Student: The target is the serine-protein kinase RsbW from Oceanospirillaceae. Its site is mostly helical, with some loop residues, and the binder is an 82-residue minibinder.

Target: MSEGAIFYACRDGHYVLKFVGEVRLTLCSTIDLHLEAVLGRSEISDTLIDLTETSTIDSTSLGLIAKLAIKAGEKGLPRPTLVSTNPDITKILYSMGFDQVFLLLDSMPTSESDLEQVPFVLESEDQVRARIIGAHRVLIDLNESNRNAFKDLVATLESCG

Starting binder: MSEFEKILKKFKKNPEEGSKELNEYLKKNKNLSEKERAALAKAILFVLYRKGIPYVTKELLKYVIKANPKKLFKFLREVEKE

In silico complex, binder last:
């Protein structure tokens, strides 16, 4: 079973977050908690998200990635770089307006070293539901197209919880 | 495999090519069984969640939101296991 994994490195203020394999709902707590910890660090000066080894990714994970870009902007950081070499992944990114909040590249601008795996986090169903709702609210706020696509889904998840 | 199941499989694999056939089937077949409605809702969620927004029209989304509101979280979790 090839479950996905999340790796990171931070060197001289340059933060890299790498997603490997099948990035699915089981990783949403791992992603979200890691991002909260990273964005609390004052030494981060820029961010890069590496999807070059990502085989699949869902809209919850994409919403959490978009949250990184929004929070970075609120802290005055430069627009994050997002790298994707798989045309299927790239198509999803454009469909959700990621070119509006990331500098999208089709090749890595630098080499990566000293990557560490983000430890897996297991949460309750209620905690996971809350993270799914939050991730899609971020997507909804990116543009009108996302709002039209996801607003009713989010409202339904909130009412059936 | 039924005709409907084959259409859903094509839709999930290649939604650009499969969406027209799915929509035509749904126009002709208005009385879906409970099992068919569940399979349809999950296929639509799979495409929306894993393939992208352009492949799911507001008309298709109604099969998820209006027809199966209480089962939405359950379906989403089942789709994520695929």

What kind of evidence do we have?

Tutor: Every structure and binding effect here is predicted by computation rather than measured in a laboratory.

Student: How would Y55W with I65W change the binder's engagement with the target?

Tutor: It weakens predicted engagement, so the start remains the working design. Originally, the binder's loop residue Y55 grazes target K91, and I65 in helix 4 rests against target D152 and L153. The mutant cannot be placed reliably. Tryptophan may be too bulky, but neither mutation can be singled out.

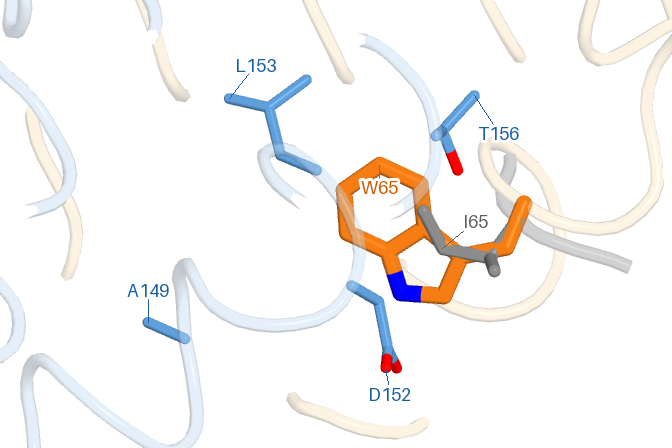
I65W near target A149, D152, L153 and T156, with the old side chain gray, the new one orange and target residues blue. The close-ups each come from a single predicted structure, whose polar contacts are dashed; only those that persist from model to model count as bonds in the text.

Student: What is the impact of I53P on binding strength?

Tutor: Predicted binding strength increases, and this becomes the working design. In this binder loop, isoleucine contacts target M96, N146, A149 and F150. Proline gives up the polar N146 but keeps the nonpolar partners. Its ring restricts the backbone, which may steady the loop against that patch.

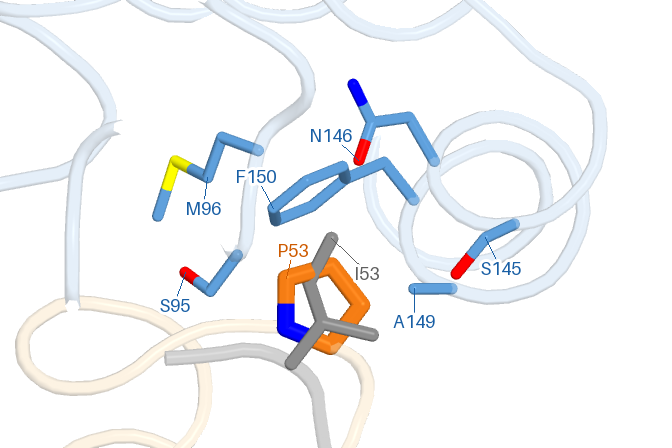
I53P beside target M96, N146, A149 and F150.

Student: Would the E80D mutant be a stronger or a weaker candidate for binding?

Tutor: Stronger, the prediction suggests, so D80 stays. Either residue, in helix 5, makes backbone-mediated hydrogen bonds with target R24 and L25 and lies against L25. The shorter aspartate trades packing against target D58 for packing against R24. That may suit an acid better, although D58's negative charge is still nearby.

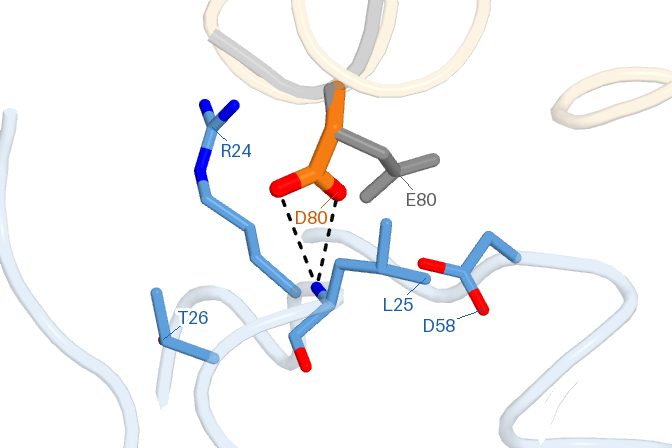
E80D with target R24, L25 and D58.

Student: How would L45V with L61M change engagement?

Tutor: It weakens modelled engagement, and both are dropped. In helix 3, L45 brushes target L153, while valine finds no lasting contact. In helix 4, L61 sits against target A149, while methionine only skims D152 and L153. Binder P53 gains target S95, but binder I65 loses L153. Looser packing is a plausible cause, from either mutation or both.

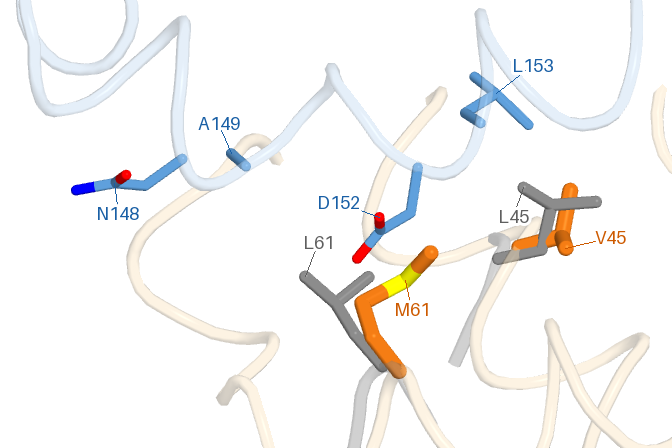
L61M and L45V near target A149, D152 and L153.

Student: What does L76I do to binding strength?

Tutor: Computed binding strength is about the same, so the working design keeps leucine. This helix 5 side chain switches from target I132 to L157, one hydrophobic partner for another. Binder Y55 gains a hydrogen bond to target K91, while binder Y49 loses its packing against S59 and T60 and its hydrogen bond to T60. These shifts may cancel.

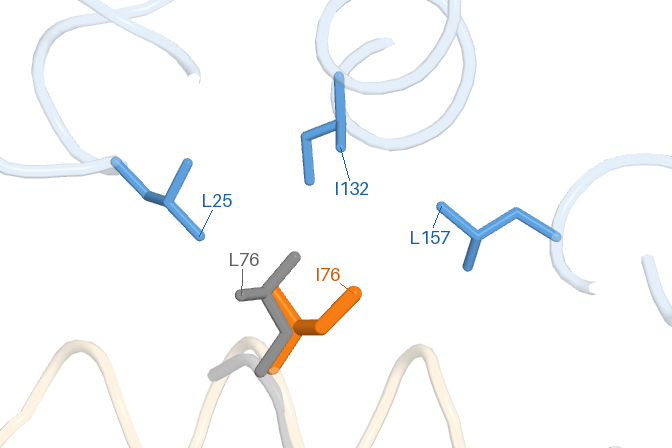
L76I among target L25, I132 and L157.

Student: Would Y49M make a stronger or a weaker candidate?

Tutor: A stronger one, by prediction, and it is carried forward. Tyrosine in helix 3 contacts target L25, D58, S59 and T60, with hydrogen bonds to D58 and T60. Methionine keeps only the D58 packing and the bond between its backbone and that of S59. Binder L76 also moves from target I132 to L157, and binder I65 loses L153. The contacts don't explain the gain, though a partly buried hydroxyl can cost more in lost water than its hydrogen bonds repay.

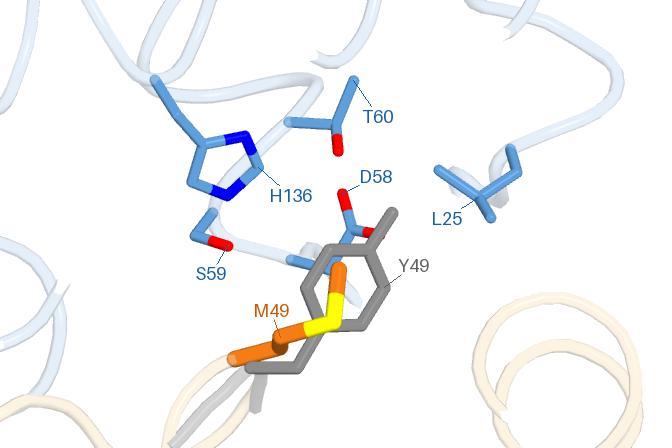
Y49M beside target L25, D58, S59 and T60.

Student: How would M49Q together with L72G alter engagement?

Tutor: It greatly weakens predicted engagement, so neither is kept. In the working design, M49 meets target D58 and S59, and L72 in helix 5 nestles against target L153, T156 and L157. The mutant has no trustworthy bound arrangement. Glutamine adds polarity and glycine removes a hydrophobic side chain, but this pair alone cannot apportion the damage.

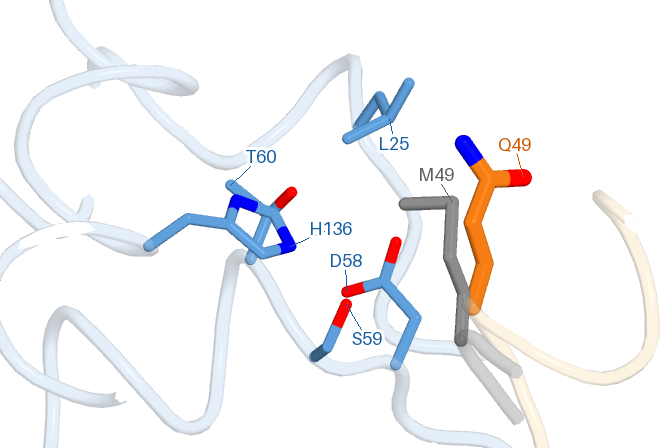
M49Q laid onto the earlier design's pose, near target D58, S59 and T60.

Student: What is the effect of L48D on binding strength?

Tutor: Expected binding strength decreases sharply, and leucine stays. From helix 3, L48 lies against target F150; with aspartate, the binder has no dependable placement. A charged group is probably costly to bury against that aromatic ring.

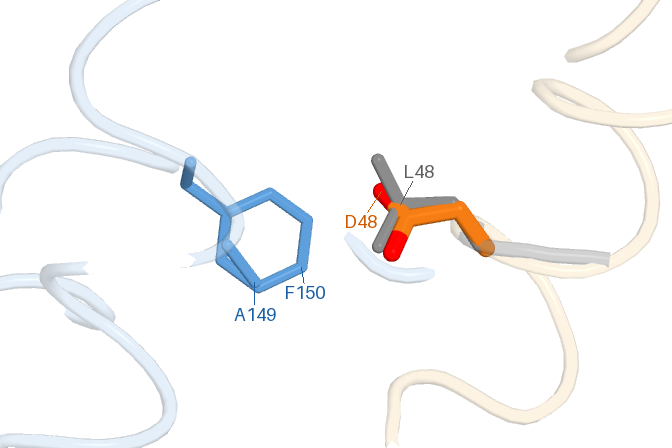
L48D laid onto the earlier design's pose, beside target A149 and F150.

Student: Is the L72Y mutant a stronger or a weaker candidate?

Tutor: Weaker, as modelled, so it is set aside. Tyrosine reaches the same target residues as leucine, L153, T156 and L157, while binder M49 loses its contact with D58. The large, flat ring may fit less comfortably, though the unchanged partners don't establish that.

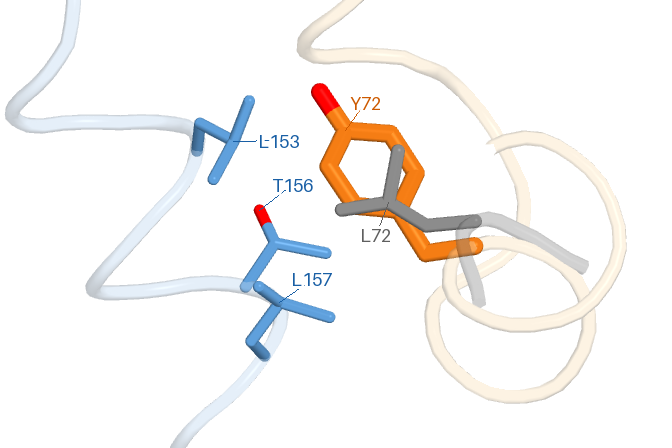
L72Y against target L153, T156 and L157.

Student: How would L72G alone change engagement?

Tutor: It weakens computed engagement, and L72 remains. Glycine loses target L153 and scarcely reaches T156 and L157, suggesting that leucine's bulk matters. Binder M49 loses D58, and binder K51 loses its backbone hydrogen bond to target S95, although P53 gains contact there. The drop is smaller than with M49Q included, so glutamine probably added harm in that pair.

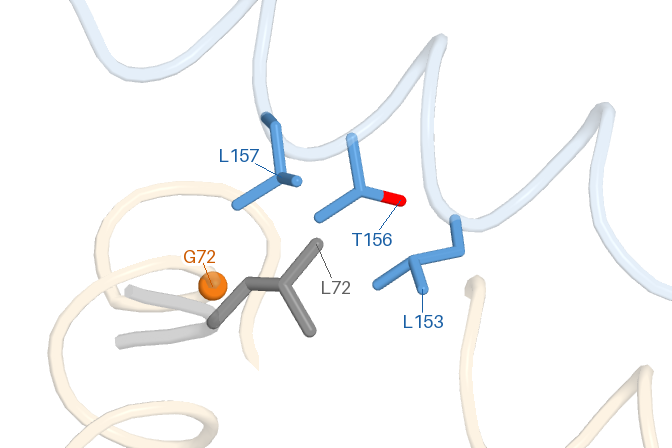
L72G facing target L153, T156 and L157.

Student: What impact do N68G and L76I together have on binding strength?

Tutor: Predicted binding strength increases, and both join the working design. Loop residue N68 has no stable target contact, whereas glycine lightly touches T156. Position 76 contacts target L157 before and after, and binder M49 loses D58. Glycine may let the loop turn more easily. L76I alone was neutral, which points toward N68G, but that was in a different background, so the credit stays with the pair.

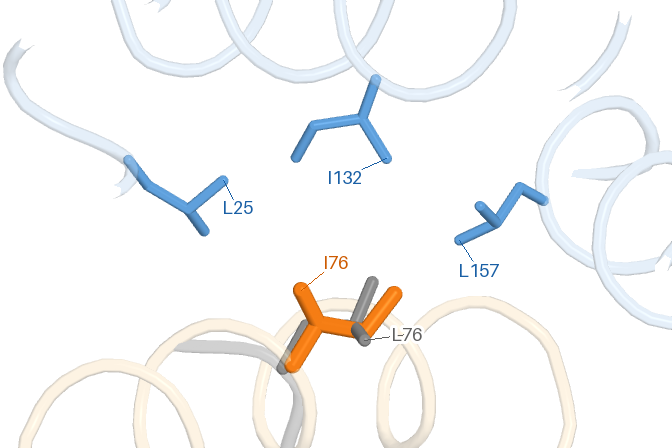
L76I near target L25, I132 and L157.

Student: Would R50N with G52M give a stronger or a weaker candidate?

Tutor: Far weaker, according to the prediction, so both are rejected. R50 in helix 3 lies against target T56 and D58, despite the positive R24 nearby; asparagine merely grazes D58 and I92. Loop residue G52 skims target S95 and M96, whereas methionine presses against K91, I92 and S95. Binder K51 loses its bond to S95, and target A149 contacts binder L48 instead of P53. Lost arginine packing or a displaced loop could be responsible, even though binder D80 is no longer near D58's like charge.

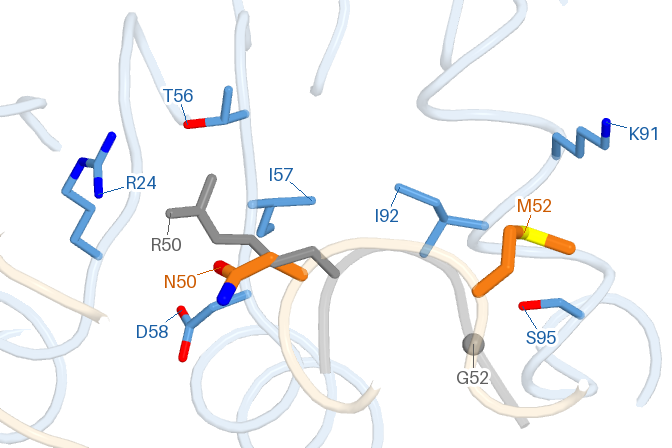
R50N and G52M among target T56, D58, K91, I92 and S95.

Student: How would M49F affect engagement?

Tutor: It leaves modelled engagement essentially unchanged, so methionine stays. Phenylalanine preserves the backbone bond to target S59 and adds packing against H136 and L153, while binder I65 regains L153. Extra contacts need not mean a better design. With methionine and phenylalanine alike, and tyrosine and apparently glutamine poorer, this position seems to prefer a nonpolar side chain.

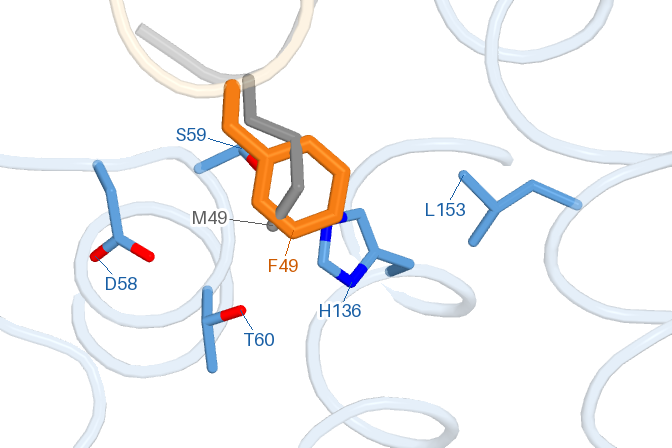
M49F with target S59, H136 and L153.

Student: What does I76R do to binding strength?

Tutor: Computed binding strength decreases, and isoleucine is retained. Arginine leaves target L157 to contact L25, form a salt bridge with D58 and hydrogen-bond to T60. Those polar interactions presumably fail to repay the lost hydrophobic contact and the cost of stripping water from a charge.

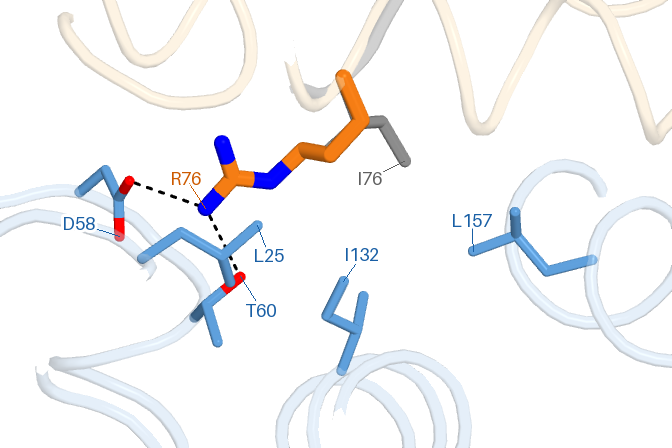
I76R amid target L25, D58, T60 and L157.

Student: Would K51Y be a stronger or a weaker candidate?

Tutor: Neither; it is predicted to be about equivalent, and lysine stays. Both residues, in helix 3, make a backbone hydrogen bond to target S95, which probably depends little on the side chain.

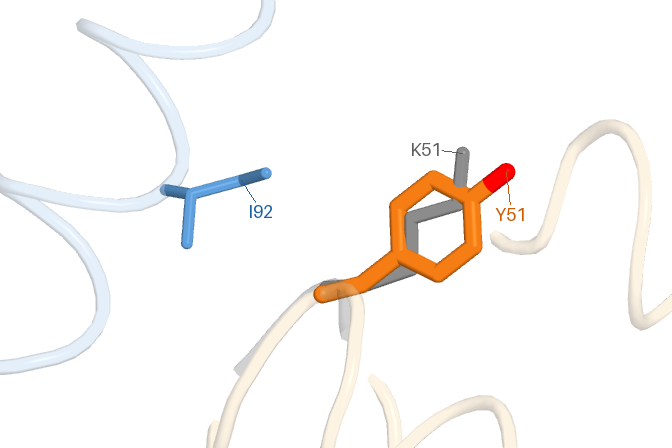
K51Y near target I92.

Student: Which design is best overall?

Tutor: The one carrying Y49M, I53P, N68G, L76I and E80D. It is predicted to bind far better than the start, with a confidently modelled interface.

Final binder: MSEFEKILKKFKKNPEEGSKELNEYLKKNKNLSEKERAALAKAILFVLMRKGPPYVTKELLKYVIKAGPKKLFKFIREVDKE

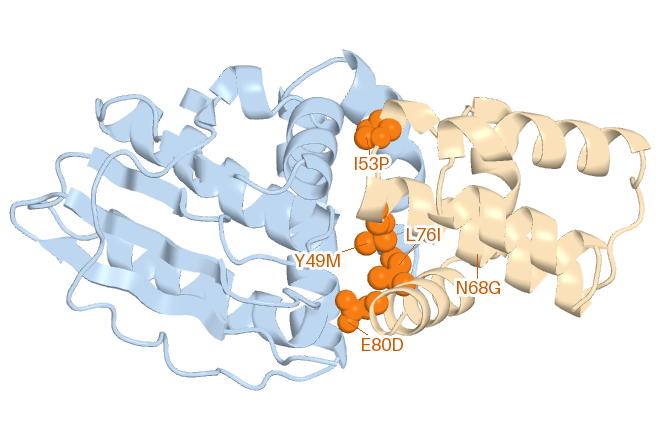
The whole final complex, with the target pale blue, the binder pale orange and side chains that differ from the start as orange spheres.

Student: So what does this target want from a binder?

Tutor: The predictions favor well-fitted nonpolar side chains against the target's helices: binder L48 on F150, P53 on M96, A149 and F150, L72 on L153, T156 and L157, and I76 on L157. They also favor methionine or phenylalanine at binder position 49, and G68 alongside I76.

Around that packing, backbone hydrogen bonds link binder M49 to target S59, K51 to S95, and D80 and E82 to R24, with aspartate preferred to glutamate at 80. Binder E16 and R77 form salt bridges with target K91 and E125, though no mutant tests them.

The predictions argue against aspartate at 48, arginine at 76, and glycine or tyrosine at 72. They also disfavor, as pairs, Y55W with I65W, L45V with L61M, and R50N with G52M. Above all, they favor preserving the hydrophobic fit over simply adding contacts.